Interviewer: What surface of the target does this minibinder cover?

Designer: The target is a dTDP-glucose pyrophosphorylase from Lactobacillaceae. The binder covers its N-terminal segment, a helix face that mixes charged and hydrophobic side chains, and a nearby loop. All structures and binding outcomes here are computed predictions, not measurements.

Interviewer: The target sequence is: MDKVILDPNILRKYTLNKYIEAERKNRYIAADLKRKATAYARDVFLQAITYNVSFSWPTKLKFDWYLPDRRIDPDNWTFTQKFIFDGMQRAQIGKRVFLDNDNVKNIKGFDHDFYVDKENPRLEIYEMEVVHEI

The 68-residue starting binder is: RVVVPPTPEAVRAVLARVLPYRSTADRLAAARDVLENSPDEEERIRARVLVAKLEAGDSVEPVSFGVN

Co-folded model of the target and the binder:
Amino acid sequence: MDKVILDPNILRKYTLNKYIEAERKNRYIAADLKRKATAYARDVFLQAITYNVSFSWPTKLKFDWYLPDRRIDPDNWTFTQKFIFDGMQRAQIGKRVFLDNDNVKNIKGFDHDFYVDKENPRLEIYEMEVVHEI
Amino acid sequence: RVVVPPTPEAVRAVLARVLPYRSTADRLAAARDVLENSPDEEERIRARVLVAKLEAGDSVEPVSFGVN
Repeated sequence: MDKVILDPNILRKYTLNKYIEAERKNRYIAADLKRKATAYARDVFLQAITYNVSFSWPTKLKFDWYLPDRRIDPDNWTFTQKFIFDGMQRAQIGKRVFLDNDNVKNIKGFDHDFYVDKENPRLEIYEMEVVHEI
Repeated sequence: RVVVPPTPEAVRAVLARVLPYRSTADRLAAARDVLENSPDEEERIRARVLVAKLEAGDSVEPVSFGVN
């Protein structure tokens, strides 16, 4: 099963509370935070394209968080999903784009699970099998 | 397959070695040199992205996202 890895030590710069703090200072600081978070995610998914890793859209996605500690609440971490999806959509090499649009046509759902792993902190993203009995 | 991201330091280092050249051919040669010869795995990983983009005819210049 193919997985894409992101670094929580980088993503912690872009949590919900960090975004709220930036907005309260001024909108240009918040825009810069969004730009940096999206650029990080884009770099991750550009790399996935070069290794011929892709998700078969439409799909459901799993996010497994292995956090370095328990200090930041889950809702702060899951906020970064916005930037992760923006990064997927901006990750393009030639005509290959990782995700063409983050809508309900392509994304059927997502689950987040949280663990603590001080020795190897990471976010793992992968496809879940879609149950299609409707 | 597990795909790990490049580090920000490696991203900056590789761009600094590639962007000073003006032509696509020279940039591609520089990026391939990093990919093949850098002793730093993180630099090689990032150079792989730049080679792919340059081969596809994409821009490798920094871009601004998301504020409109």

Each mutant is compared with the parent, the best design so far. What does K53L do in the binder's third helix?

Designer: It is predicted to strengthen binding greatly, and becomes the parent. The lysine touched target I93 but sat near the positive charge of target R42. Leucine rests against target L46 instead. The gain probably reflects both relief from charge repulsion and a suitable hydrophobic partner.

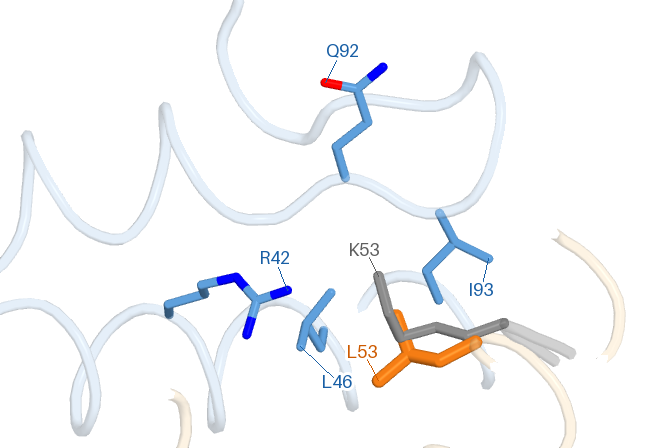
K53L, with the old side chain gray, the new one orange, and target R42, L46, Q92 and I93 blue. Each close-up shows one of several predicted models, with close polar atoms joined by dashes; only those that persist from model to model count as bonds in the text.

Interviewer: What about P5G, in the binder's N-terminal loop?

Designer: This mutant is predicted to bind more weakly. Proline lay against target I5 and V44. Glycine makes a backbone hydrogen bond with that I5, which apparently cannot repay the loss of the ring's packing and rigidity.

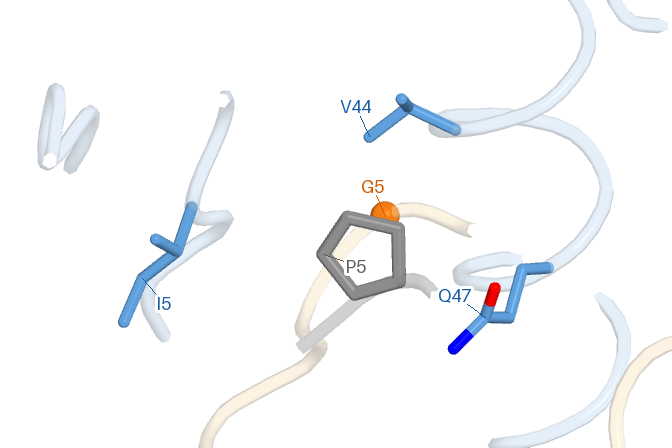
P5G beside target I5, V44 and Q47.

Interviewer: And R46G, in the third helix?

Designer: It is predicted to impair binding. Arginine formed a salt bridge with target D43, whereas glycine makes no lasting contact. Glycine may also destabilize the helix.

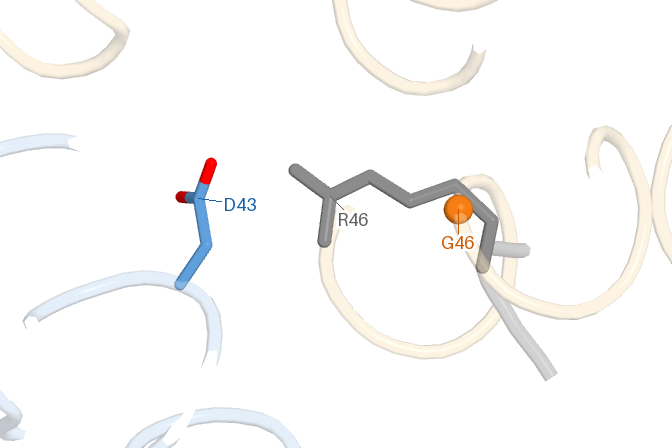
R46G with target D43.

Interviewer: How does A56F fare, farther along that helix?

Designer: Binding is predicted to weaken sharply. Alanine sat against target I93, and phenylalanine touches both I93 and G94. The contacts alone don't explain the loss, though the ring may be too bulky beside this target loop.

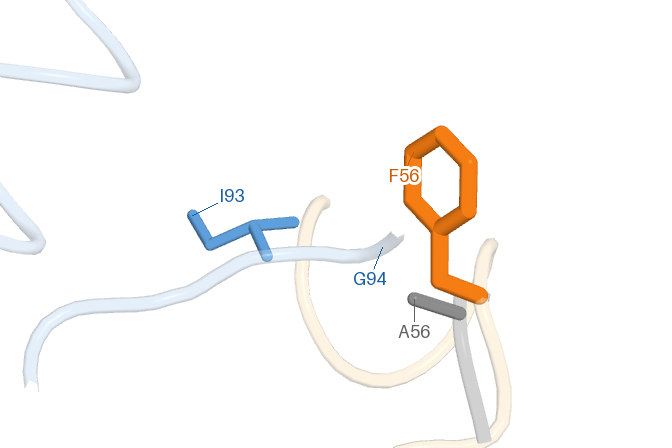
A56F near target I93 and G94.

Interviewer: What happens with V49T, in the same helix?

Designer: The replacement is predicted to weaken binding. Valine contacted target L46 and Q47, and threonine keeps only L46. The two have similar shapes, so the polar hydroxyl probably suits this spot less than a methyl group.

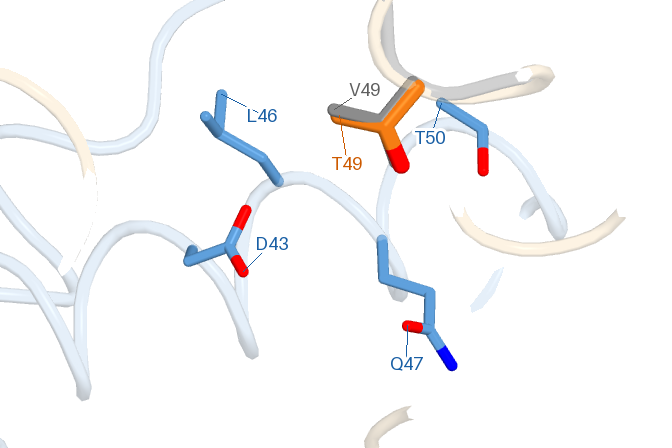
V49T among target D43, L46, Q47 and T50.

Interviewer: Back at the binder's N-terminus, what does V2A do?

Designer: It is predicted to impair binding severely. Valine leaned on target I5, while alanine touches target K3 instead, and binder P5 loses target V44. A lone methyl group seems too small to hold the hydrophobic contact with the target's strand.

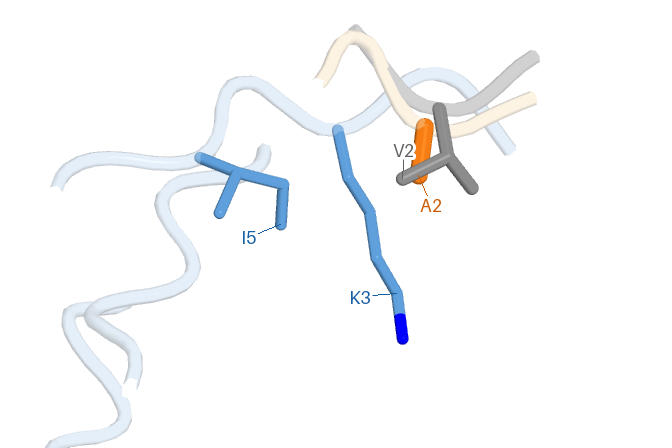
V2A with target K3 and I5.

Interviewer: And V2E, at the same position?

Designer: This mutant is predicted to bind far more weakly. Glutamate still reaches target I5, but binder R1 loses its backbone hydrogen bond to target D2, as does binder V3 to target K3. A charge here may disturb the pairing of the two chains.

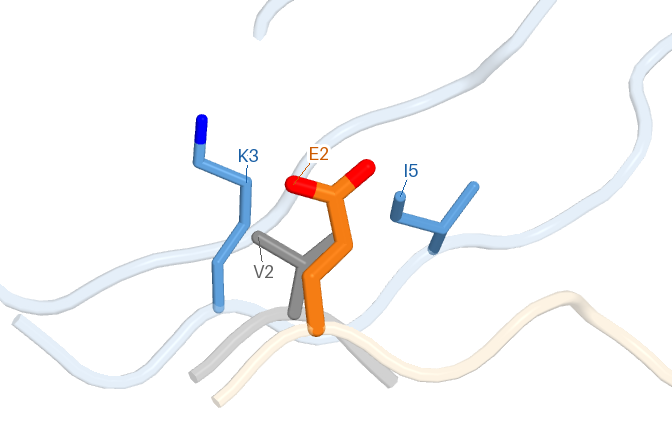
V2E alongside target K3 and I5.

Interviewer: What about its neighbor, with R1E?

Designer: Weaker binding is predicted. Glutamate keeps the backbone bonds to target D2 and K3 and the contact with V53, but loses arginine's hydrogen bond to the backbone of target Y51. That suggests a role for arginine's long, hydrogen-donating side chain.

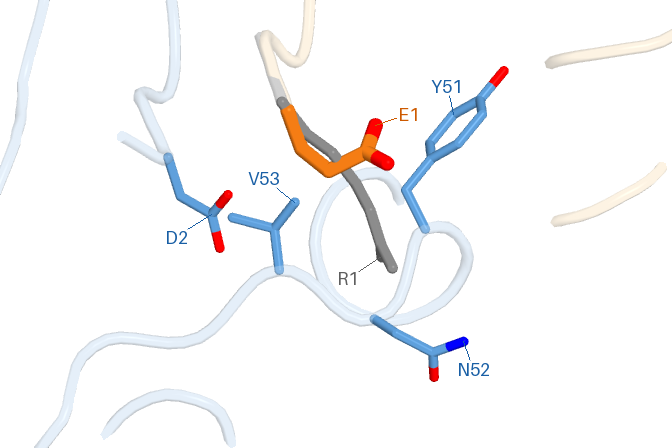
R1E with target D2, Y51, N52 and V53.

Interviewer: What does D58S do, in the loop after the third helix?

Designer: It is predicted to weaken binding substantially. Aspartate hydrogen-bonded to the backbone of target G94, which serine only grazes. The shorter, uncharged side chain probably cannot anchor the loop there.

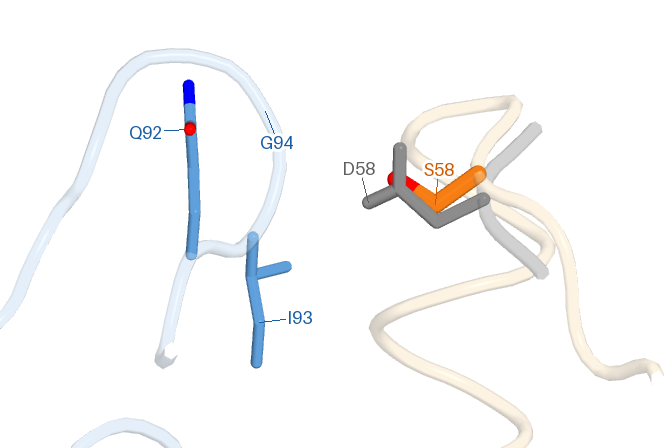
D58S near target Q92, I93 and G94.

Interviewer: And S64G, in the binder's tail?

Designer: That is predicted to improve binding, so it joins K53L in the parent. Serine only brushed target A39 and R42, whereas glycine's backbone hydrogen-bonds to target D43. Binder F65 moves from that aspartate onto target R35, K36 and A39. Glycine's flexibility may let the tail settle along the target helix.

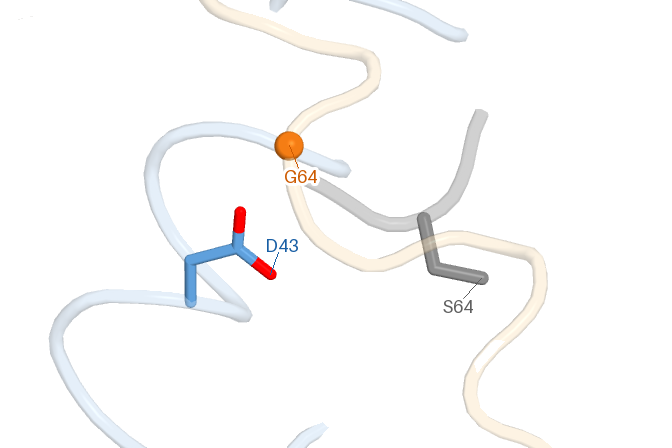
S64G with target D43, the old binder laid onto the new pose.

Interviewer: How does P6S fare, in the N-terminal loop?

Designer: The mutant is predicted to bind much more weakly. Proline scarcely met target Q47, and serine scarcely meets D43 and Q47, so local contacts explain little. Elsewhere, binder G64 switches its bond from target D43 to R42, and binder F65 loses target R35 and K36. Proline's stiffness may support the pose indirectly.

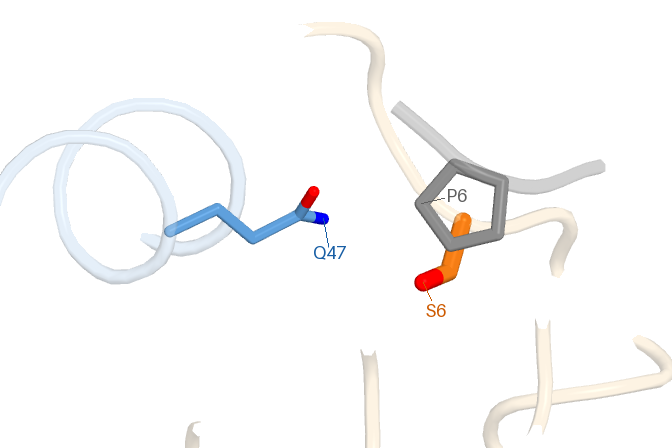
P6S beside target Q47.

Interviewer: What happens with P62D, in the tail?

Designer: It is predicted to bind more tightly, and is carried forward into the parent. Proline rested on target R42, while aspartate forms a salt bridge with target R35. A negative charge plausibly suits this basic stretch of the target helix.

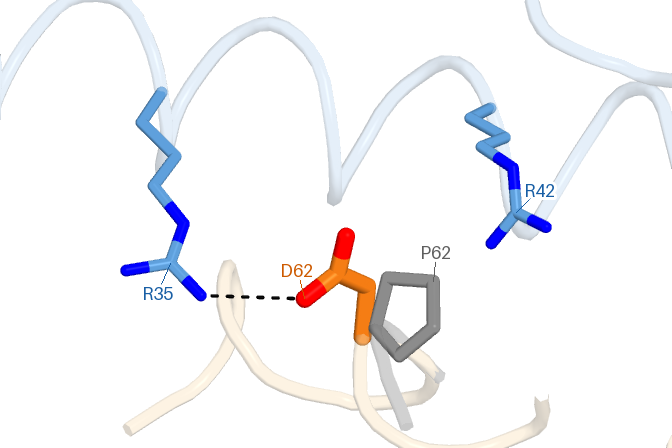
P62D with target R35 and R42.

Interviewer: What about V2I?

Designer: Predicted binding is essentially unchanged, and the parent keeps valine. Isoleucine retains the contact with target I5 and adds K3. Set beside alanine and glutamate, this suggests that a branched hydrophobic side chain is what counts.

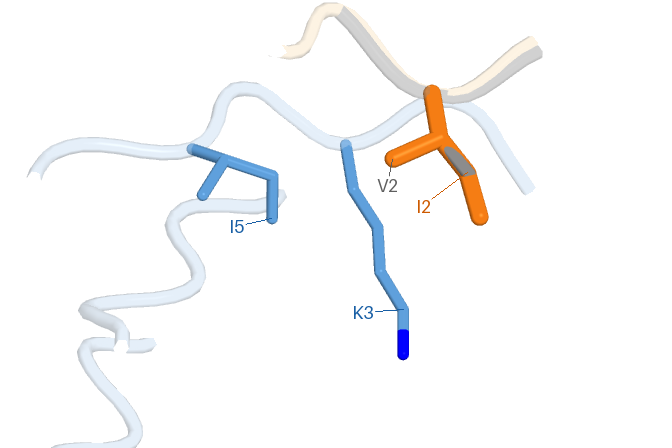
V2I next to target K3 and I5.

Interviewer: And D58Y?

Designer: It is predicted to impair binding greatly. Tyrosine trades the bond to target G94 for one to the backbone of target Q92, and touches L46. Binder R46 also loses its salt bridge to target D43. Both serine and tyrosine give up the G94 bond, which supports its importance.

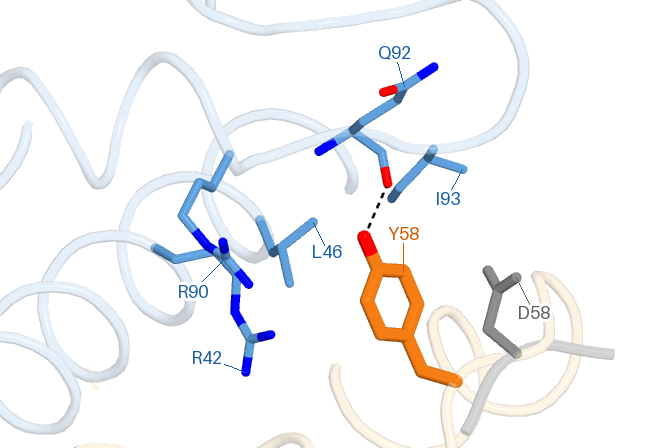
D58Y with target R42, L46, R90, Q92 and I93, the old binder laid onto the new pose.

Interviewer: What does G66D do, near the binder's C-terminus?

Designer: Binding is predicted to weaken. Glycine's backbone hydrogen-bonded to target Y14, and aspartate lies against target K36 instead. Binder D62 loses its salt bridge, and binder V67 leaves target Y40. Even beside a lysine, an added acid seems to cost the tail its fit.

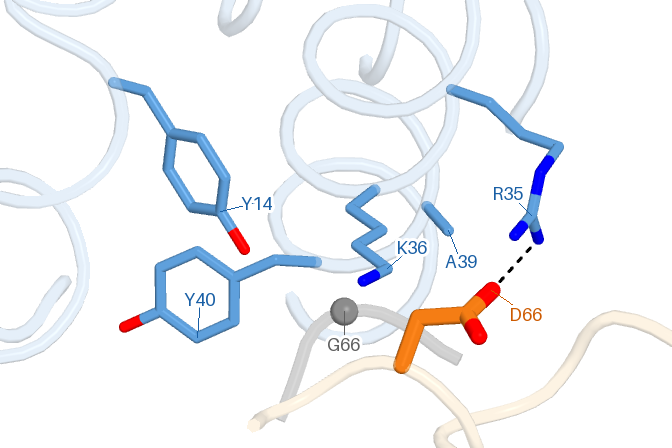
G66D among target Y14, R35, K36, A39 and Y40.

Interviewer: Returning to the third helix, how does V49I fare?

Designer: This mutant is predicted to bind far more weakly. Isoleucine touches target L46 and Q47 just as valine did, but binder R46 loses a hydrogen bond to Q47 that appeared with P62D. The contacts hardly account for so large an effect; crowding by the extra carbon is one possibility.

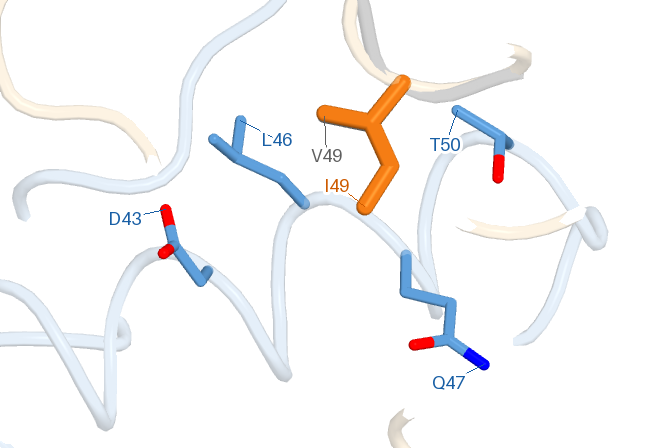
V49I with target D43, L46, Q47 and T50.

Interviewer: And V49L?

Designer: It too is predicted to weaken binding greatly. Leucine keeps target L46 but exchanges Q47 for T50, while binder V3 and P5 lose target V4 and V44, respectively. Together with threonine and isoleucine, this implies a site suited to both valine's size and its nonpolar character.

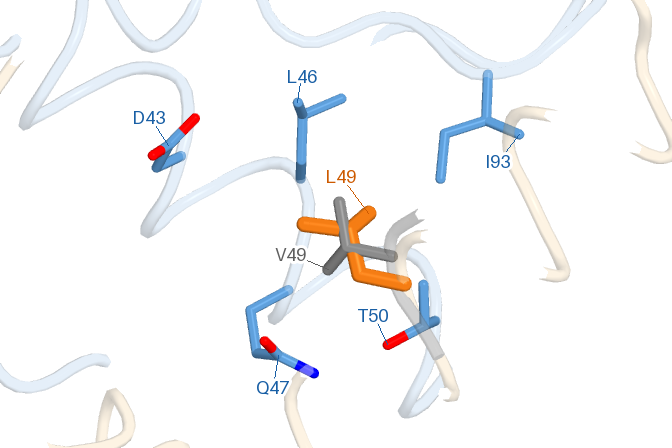
V49L amid target D43, L46, Q47, T50 and I93.

Interviewer: What about S59Y, in the loop beyond that helix?

Designer: The replacement is predicted to impair binding. Serine only skimmed target R42, and tyrosine finds no stable partner. The links from binder D62 to target R35 and binder R46 to target Q47 disappear, so the harm may be indirect.

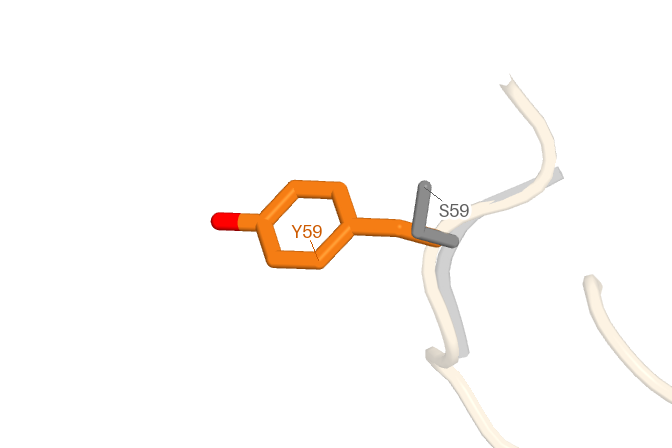
S59Y, with no target residue close enough to be drawn.

Interviewer: What does V3I do, in the N-terminal loop?

Designer: It is predicted to leave binding about the same, so valine stays. Isoleucine preserves the backbone bonds to target K3 and I5 and the contacts with target V4, Q47, A48 and V53. It adds target Y51, while binder R46 loses its bond to Q47. There appears to be room for the extra carbon, but no net benefit.

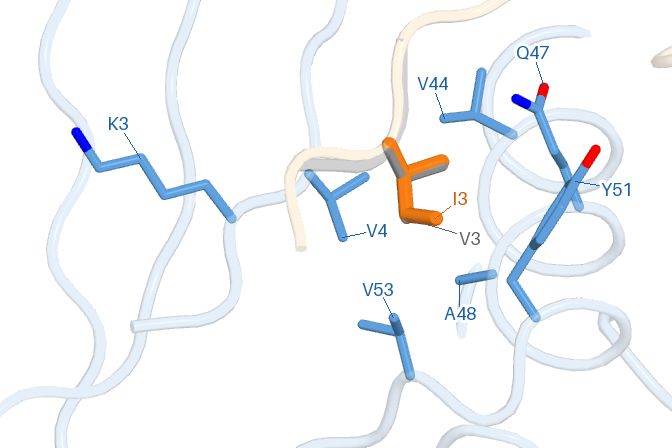
V3I with target K3, V4, V44, Q47, A48, Y51 and V53.

Interviewer: Which design comes out best overall?

Designer: K53L+S64G+P62D, which is predicted to bind much more tightly than the starting binder, with a confidently modelled interface. Its sequence is: RVVVPPTPEAVRAVLARVLPYRSTADRLAAARDVLENSPDEEERIRARVLVALLEAGDSVEDVGFGVN

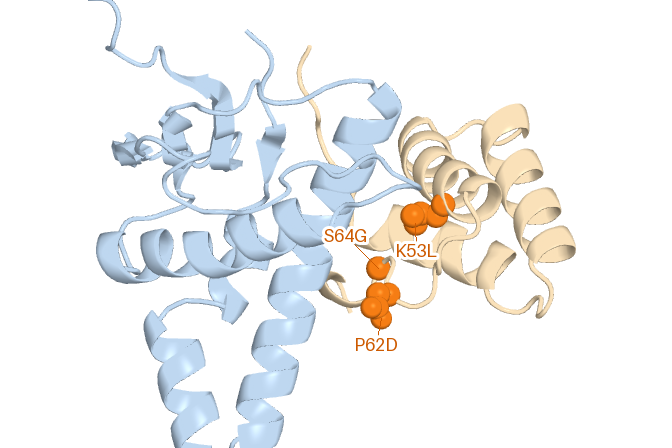
The whole final complex, with the target pale blue, the binder pale orange, and the side chains that differ from the start as orange spheres.

Interviewer: So what does this target want from a binder?

Designer: The predictions favor three areas of contact. First, the binder's N-terminal loop pairs its backbone with target K3 and I5. It does best with arginine at position 1, valine or isoleucine at 2 and 3, and prolines at 5 and 6.

Second, the binder's third helix covers target L46, Q47 and I93 with closely sized nonpolar side chains: valine at 49, leucine at 53 and alanine at 56. Polar anchors flank them, with binder R46 meeting target D43 and binder D58 meeting the backbone of target G94.

Third, the binder's tail follows the target helix. It favors aspartate at 62, facing target R35, and glycines at 64 and 66, whose backbones bond to target D43 and Y14.

The predictions argue against a positive charge at binder position 53, extra bulk at 49, 56 or 59, a polar group at 49, a tiny or acidic residue at 2, and giving up either polar anchor.